# Changing a minibinder against an archaeal phosphoesterase

The target was a phosphoesterase from Archaea.

Target sequence: MRIGVVSDIHSNLEALNEVMKELKDCQKVLCAGDLVGYGPDPNEVIELLSRETEKGRFQAVMGNHDYAVVTGDTHGFSHLAREGVRWTRSVMKKEKIVFLRSLRKNLKISIGGITFSVFHGSPRNPLDEYVFPQTPQEILERFLKESGGKVLILGHTHVPMVRELKEGLVINPGSVGQPRDFDPRASFIVLEIKEGELEVNFRRVEYDVELTVEKISERGLPRELGERLLYGL

Starting binder: MKVRRKNEGMSFWAYVIENGDAKIFEEFYEKVESLNSKQFAKFAEFVLELRKKVKNLKEEELAEIAKELMAKLDEILEQ

Backbone model:
Amino acid sequence: MRIGVVSDIHSNLEALNEVMKELKDCQKVLCAGDLVGYGPDPNEVIELLSRETEKGRFQAVMGNHDYAVVTGDTHGFSHLAREGVRWTRSVMKKEKIVFLRSLRKNLKISIGGITFSVFHGSPRNPLDEYVFPQTPQEILERFLKESGGKVLILGHTHVPMVRELKEGLVINPGSVGQPRDFDPRASFIVLEIKEGELEVNFRRVEYDVELTVEKISERGLPRELGERLLYGL
Amino acid sequence: MKVRRKNEGMSFWAYVIENGDAKIFEEFYEKVESLNSKQFAKFAEFVLELRKKVKNLKEEELAEIAKELMAKLDEILEQ
Repeated sequence: MRIGVVSDIHSNLEALNEVMKELKDCQKVLCAGDLVGYGPDPNEVIELLSRETEKGRFQAVMGNHDYAVVTGDTHGFSHLAREGVRWTRSVMKKEKIVFLRSLRKNLKISIGGITFSVFHGSPRNPLDEYVFPQTPQEILERFLKESGGKVLILGHTHVPMVRELKEGLVINPGSVGQPRDFDPRASFIVLEIKEGELEVNFRRVEYDVELTVEKISERGLPRELGERLLYGL
Repeated sequence: MKVRRKNEGMSFWAYVIENGDAKIFEEFYEKVESLNSKQFAKFAEFVLELRKKVKNLKEEELAEIAKELMAKLDEILEQ
């Protein structure tokens, strides 16, 4: 049984398309949030993901950019993030916003006898807490316990992470649409469950980043949002 | 439960970030997010030049790379 894990898609249709090709053999795809924000294709990304949701193949939690797009609340956002949200709200269709509004801040699901819990930030602060790879072990152990899962899936940092703990696992797939680990390729995870064993495979796939950058420029989003994609910054 | 980690999805720079102080990484990303276009261009140029220098670095040298990145960000933000 194969499970895709993605996060921080950020309206990047070119990256999402390449990732979904790589995940075609997966029975489920779990997403740790931020489907929109920053990127130039919010309607198209949500259209794709809503169709996968209707098939029962895709499940996501709400990220902080999704929340900001739904509510208009950009408190605490950087200038670029706020500009991205304002632009996104100006172009999104109402039915696509309804899809975002339907997202919960947490998800717990059992697959192959393993319980997965998903949050964008952390169990105690689902929208805003950054959980970086160097987070102390005792804090991660508390998060895992609070989550009720054997595997805790997080996003938000745009940096891939795996931490093996006594009672389970904490993972972050990195970002599909805006990697920040100095690698511009879309980041994701493929999980494989065989006979009660879990294999975690971190993956990268190239996408037409130049097209994405061109769209950002042509559509009046800040140029910095395109330029950083070329460097994984 | 057995975890197999394939490094295809991890870049050299992800390892540099992983071995630094967690508070430094949080500050790093906040500062990068605050850069305007001119500041970003300066930082991106520095990263590319630094990448040329860090080829074949040893593990103990990676903490210094994190410090150099942060120092450059601070310099750029003061302009």

All structures here were computed rather than measured, as was every judgment of whether a change helped, hurt or preserved binding.

## 1. E8W

E8, in a binder loop, only grazed the target's F202. With tryptophan there, predicted binding was essentially unchanged. The indole lay against target P160, M161, V162 and F202, but covering this largely nonpolar patch brought no clear benefit. The starting design remained the baseline.

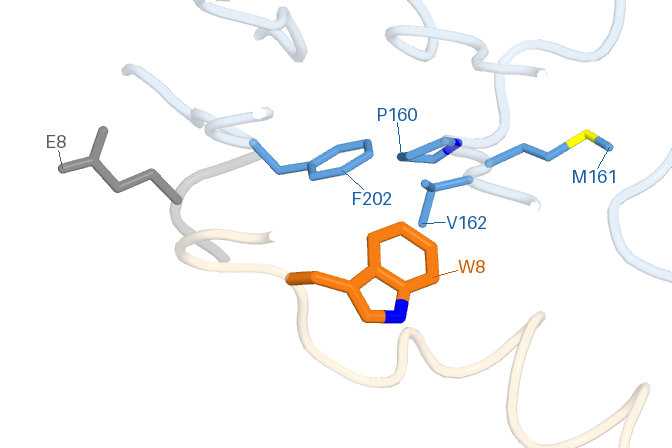
E8W near target P160, M161, V162 and F202, with the old binder laid onto the new pose, the old side chain gray, the new one orange and target residues blue. Here and below, any dashes link polar atoms that lie close in one sampled model; the text counts only contacts that most of the models share.

## 2. K2M and F28Y

K2, on the binder's strand, brushed target E197, L198 and E199, while F28, in helix 2, rested on target F182. The double mutant was predicted to bind about as well as the baseline and was not kept. M2 leaned on E197 and made a backbone hydrogen bond with L198, which needs no particular side chain. Y28 still met F182, so the added hydroxyl seemed to be tolerated.

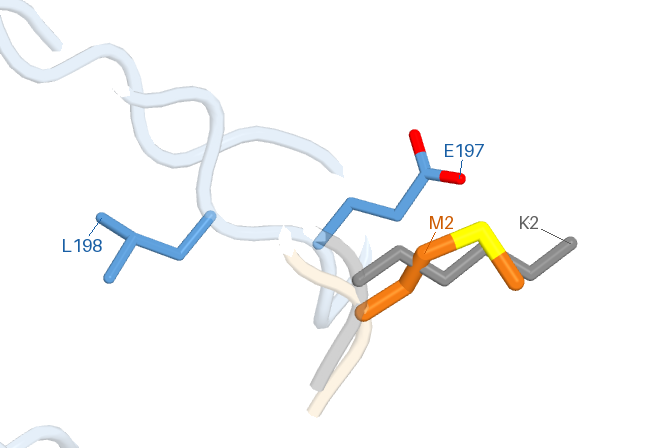
K2M beside target E197 and L198.

## 3. R4M and E33T

The binder's R4 lay against target E199 and paired its backbone with V200. E33, in helix 2, formed salt bridges with target R180 and R228 and hydrogen bonds with Y38 and S78.

The modelled interaction became much weaker, and both changes were dropped. The binder could not be placed reliably, leaving no new contacts to interpret. Losing an acid between two arginines was a plausible cause, but its effect could not be separated from that of R4M.

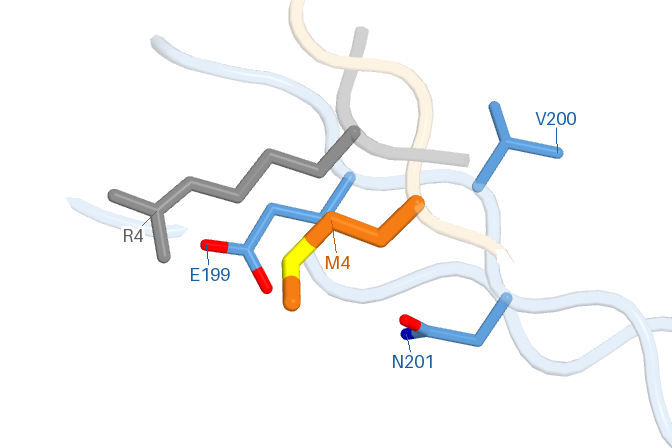
R4M with target E199, V200 and N201.

## 4. G20M

G20, in the loop between the binder's first two helices, made only glancing contact with target Q134. Methionine left predicted binding about the same, and the baseline stood. M20 hydrogen-bonded to Q134 through its backbone, so the long side chain apparently had little to contribute.

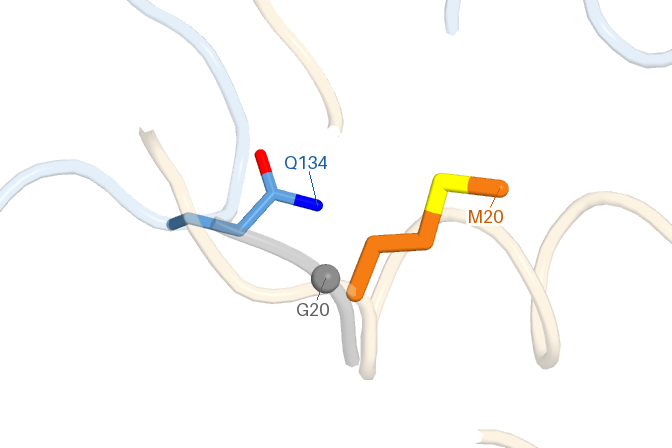
G20M next to target Q134.

## 5. G20T and E33D

This mutant put threonine at binder G20, at the fringe of target Q134, and shortened E33, the acid that reached target Y38, S78, R180 and R228. Together the changes were predicted to strengthen binding, and both entered the baseline.

T20 still only skimmed Q134. D33 gave up Y38 and S78 but kept both salt bridges, suggesting that the arginines were the partners that mattered. On the binder's strand, K2 gained a backbone hydrogen bond with target G196, and R4 a salt bridge with E197. Neither change could be credited alone.

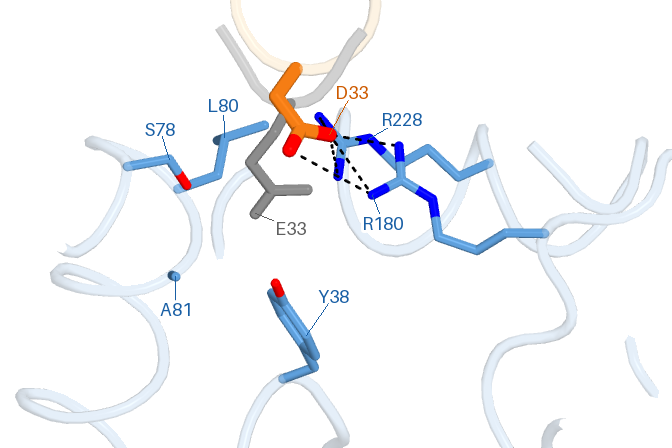
E33D among target Y38, S78, L80, A81, R180 and R228.

## 6. D33N

The binder's D33, bridging target R180 and R228, was exchanged for its amide. The mutant was a poorer predicted binder and was set aside. N33 managed a hydrogen bond to R180, but both salt bridges were gone, as was a hydrogen bond from binder G9 to target R204. Asparagine is nearly the same size as aspartate, so the loss pointed to a need for negative charge here.

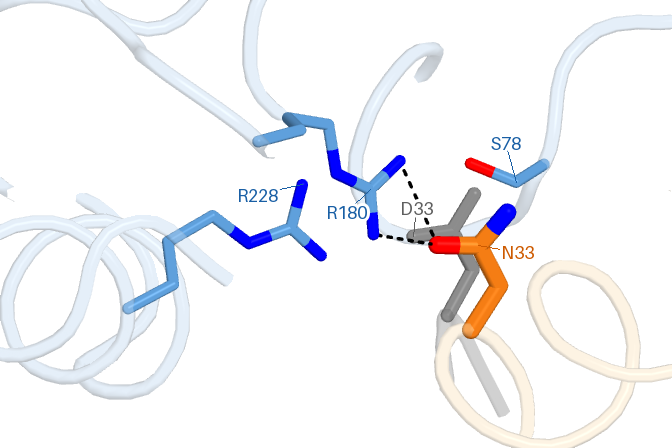
D33N with target S78, R180 and R228.

## 7. G9S and I17M

G9, in the loop after the binder's strand, used its backbone to hydrogen-bond with target F202 and R204. I17, in helix 1, sat against target F132, P133 and V159.

Predicted binding held roughly level, so neither change was adopted. S9 had no lasting contact with the target, and M17 kept F132 and V159 but not P133. Binder F25 picked up target Q134. The G9 hydrogen bonds thus appeared dispensable, at least in this combination.

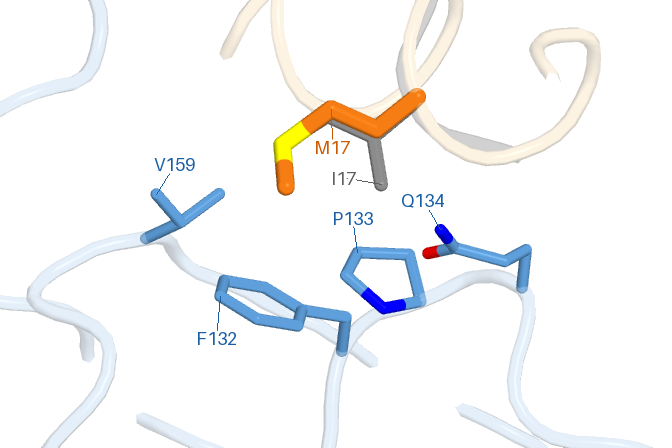
I17M near target F132, P133, Q134 and V159.

## 8. F25L

F25, in the binder's helix 2, made no consistent contact with the target in this baseline. Leucine improved predicted binding and was carried forward. L25 settled against target F132, perhaps because a smaller, branched side chain fitted beside that ring more easily. The gain came even though binder K6 lost a salt bridge with target E199 and binder S11 lost a hydrogen bond to D181.

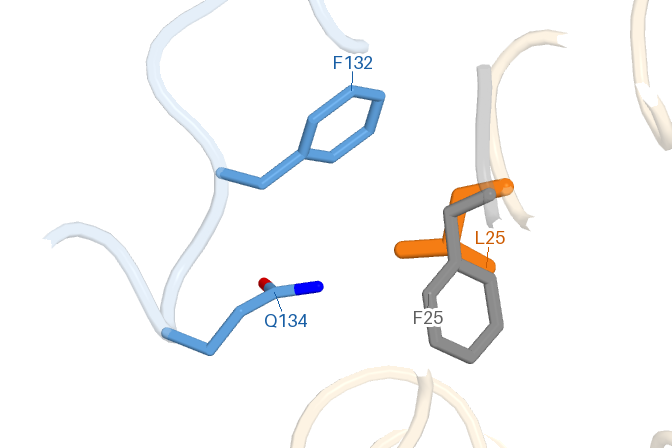
F25L with target F132 and Q134.

## 9. R4K and K6N

Both positions lay on the binder's strand. R4 touched target E197, formed a salt bridge with E199 and paired its backbone with L198 and V200. K6 lay across target E199 and N201, with backbone bonds to V200 and F202.

The modelled interaction got stronger, and this mutant became the baseline. All those backbone bonds survived. K4 rested on E199 without the salt bridge, and N6 on N201. Elsewhere, binder S11 gained a hydrogen bond to the backbone of target D181 and binder I17 gained contact with F132, while binder S37 lost its backbone bond to E224. The strand seemed to depend more on backbone pairing than on salt bridges, though each change's share was unresolved.

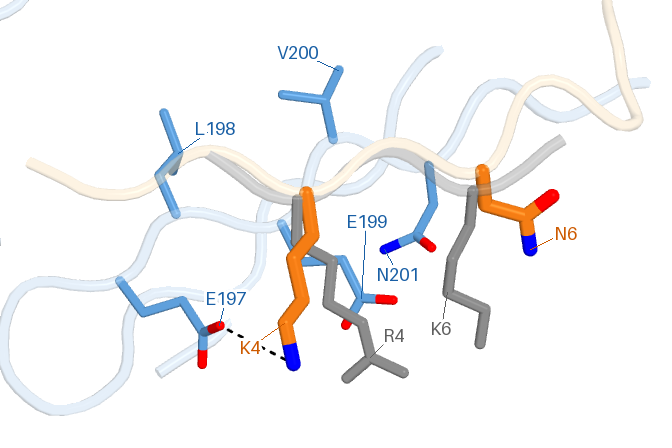
R4K and K6N along target E197, L198, E199, V200 and N201.

## 10. I17Y

The binder's I17, nestled against target F132, P133 and V159, became tyrosine. This was predicted to weaken binding, and isoleucine stayed. Y17 reached the same residues, but binder L25 and Y29 both lost F132, and binder E18 lost P133. Methionine had been tolerated here alongside G9S, so the bulky, rigid ring probably crowded its neighbors off the patch.

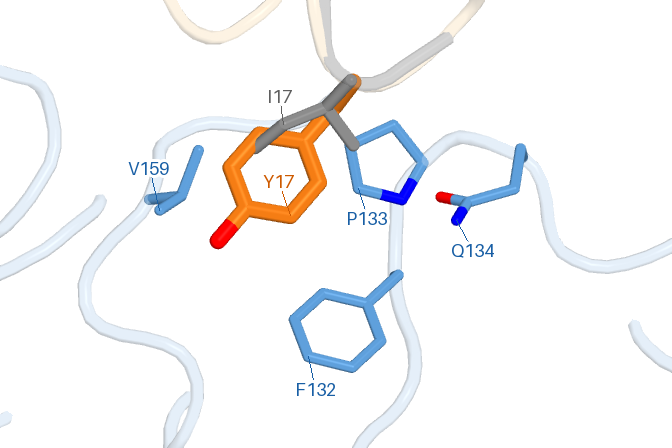
I17Y against target F132, P133, Q134 and V159.

## 11. F28Y and Y29Q

In the binder's helix 2, F28 touched target F182, while Y29 lay against target F132 and R180 and hydrogen-bonded to the R180 backbone. Predicted binding was sharply reduced, and the pair was discarded.

Y28 kept F182. Q29 stayed by R180 and found the backbone of target T157, but no longer covered F132. Contacts shifted around it: among the losses, binder I17 left F132 and binder F12 left F182. Since F28Y had been tolerated in mutant 2, removal of the Y29 ring was the likelier cause, although it was never tested alone.

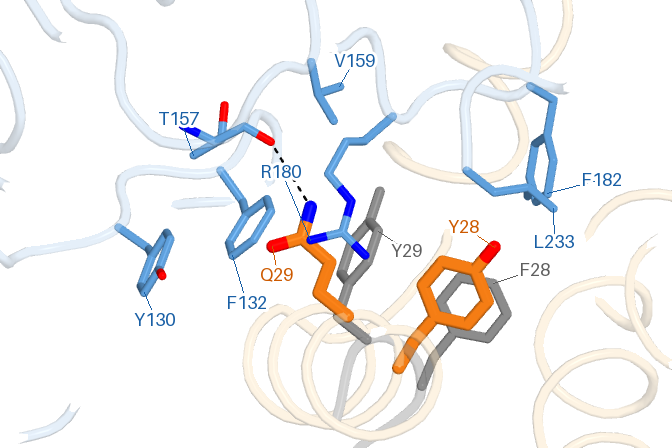
Y29Q and F28Y amid target Y130, F132, T157, V159, R180, F182 and L233.

## 12. M10W and A22P

The binder's loop residue M10 rested on target P160 and F202, and A22, in helix 2, lightly touched target Q134. The mutant was predicted to bind worse, and the baseline was retained.

W10 extended onto target M161 and V162, and P22 pressed against Q134. However, binder G9 lost target R204, binder F12 lost F182 and binder W13 lost D181. The new contacts may have come at the cost of unseating the loop and the start of helix 1.

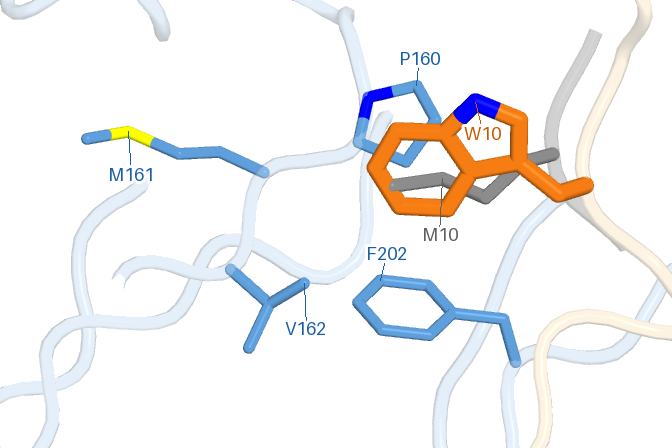
M10W with target P160, M161, V162 and F202, in the double mutant.

## 13. M10W

Here tryptophan alone replaced binder M10, the residue lying on target P160 and F202. The result was a far poorer predicted binder, and methionine was kept. W10 added target V162, but binder G9 again lost R204, and binder I17 lost F132. The indole was probably too large to sit here without displacing other parts of the binder. A22P had apparently softened the damage in mutant 12, for reasons the contacts did not make clear.

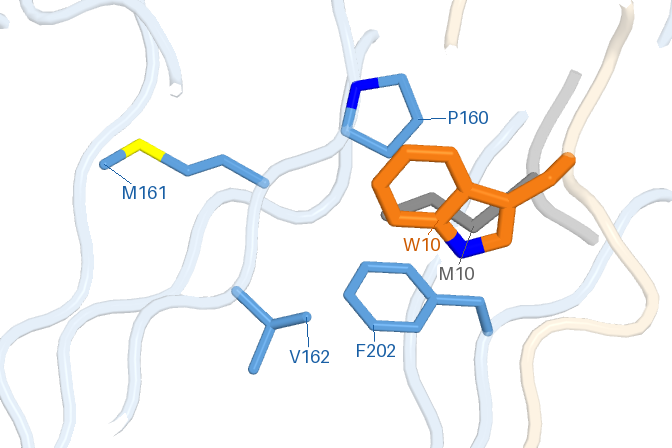
M10W alone, by target P160, M161, V162 and F202.

## 14. E45K

E45, in the binder's helix 3, had no persistent partner on the target. Reversing its charge made no real difference to predicted binding. K45 was equally uninvolved, as would be expected of a position outside the interface, and the baseline stayed as it was.

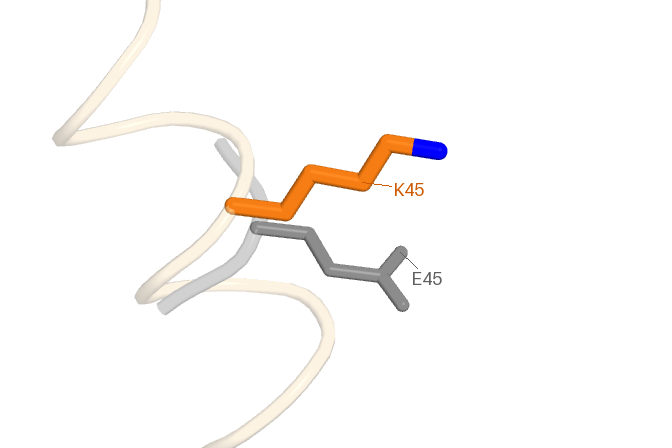
E45K, with no target residue close enough to be drawn.

## 15. L69M

L69, in the binder's helix 4, was one of the side chains around target F182. With methionine in its place, the modelled interaction weakened, so leucine remained. M69 still touched F182, and binder V47 gained target L233, while binder S37 lost its hydrogen bond to E227. The flexible chain may have supported the helices less well than branched leucine, but the contacts offered no firm explanation.

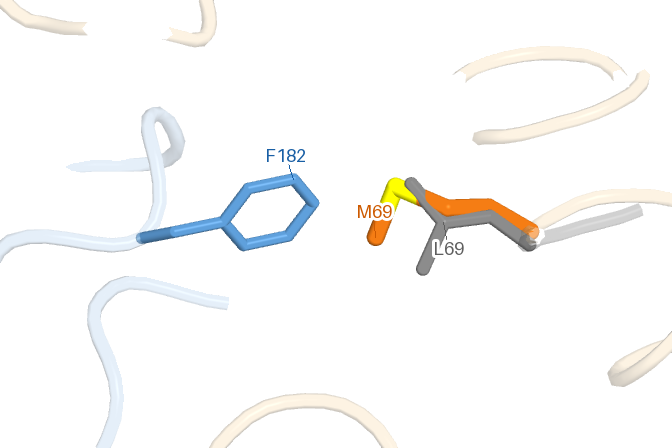
L69M beside target F182.

## 16. S37V

S37, in the binder's helix 3, hydrogen-bonded to target E227. The valine mutant showed about the same predicted binding and was not taken up. V37 lost that bond but leaned on target E224 and hydrogen-bonded to it through the backbone, apparently an even trade.

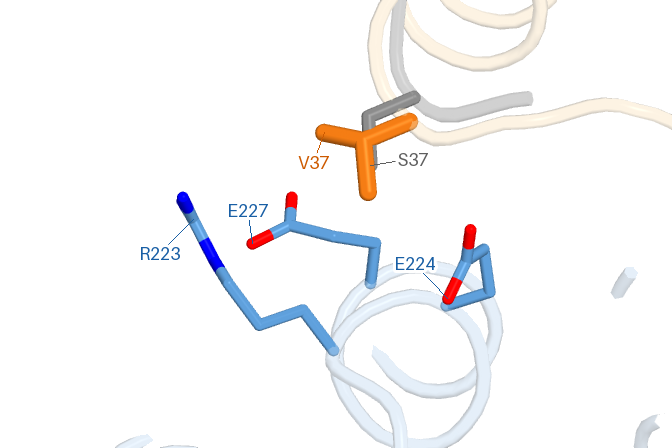
S37V near target R223, E224 and E227.

## The final design and what the target wants

The best design was mutant 9, carrying R4K, K6N, G20T, F25L and E33D. It was predicted to bind far better than the starting design, with a confidently modelled interface.

Final binder: MKVKRNNEGMSFWAYVIENTDAKILEEFYEKVDSLNSKQFAKFAEFVLELRKKVKNLKEEELAEIAKELMAKLDEILEQ

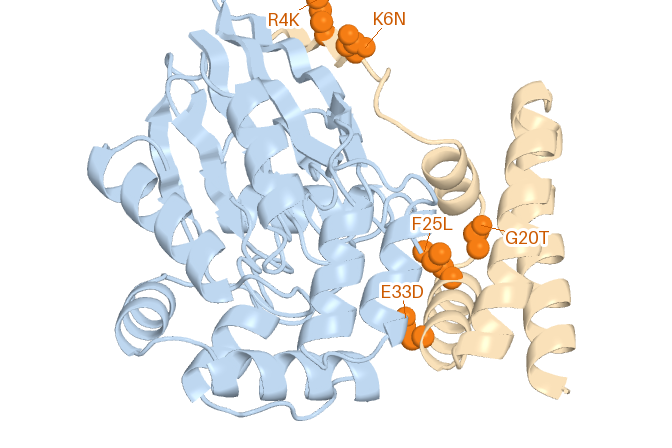
The whole final complex, with the target pale blue, the binder pale orange and side chains that differ from the start as orange spheres.

The predictions favored a binder strand that paired through positions 2, 4 and 6 with the target backbone from G196 to F202, with no evident need for salt bridges there. They also favored an acid at binder position 33, facing target R180 and R228, with aspartate in the best design.

Around target F132, the preferred binder residues were a medium aliphatic at 17, leucine at 25 and, less certainly, tyrosine at 29. Methionine at binder position 10 suited target P160 and F202. Target F182 was surrounded by binder F12, W13, F28, V47 and L69, with leucine favored over methionine at 69. Binder F40, F43, A44 and L48 covered the region of target Y231 and L233, though they were never varied.

The predictions argued against tryptophan at binder position 10, tyrosine at 17, a neutral residue at 33 and probably loss of the ring at 29. Binder positions 8, 37 and 45 tolerated the changes tried. Larger side chains often touched more of the target without improving predicted binding, and the models favored those that left their neighbors' contacts intact.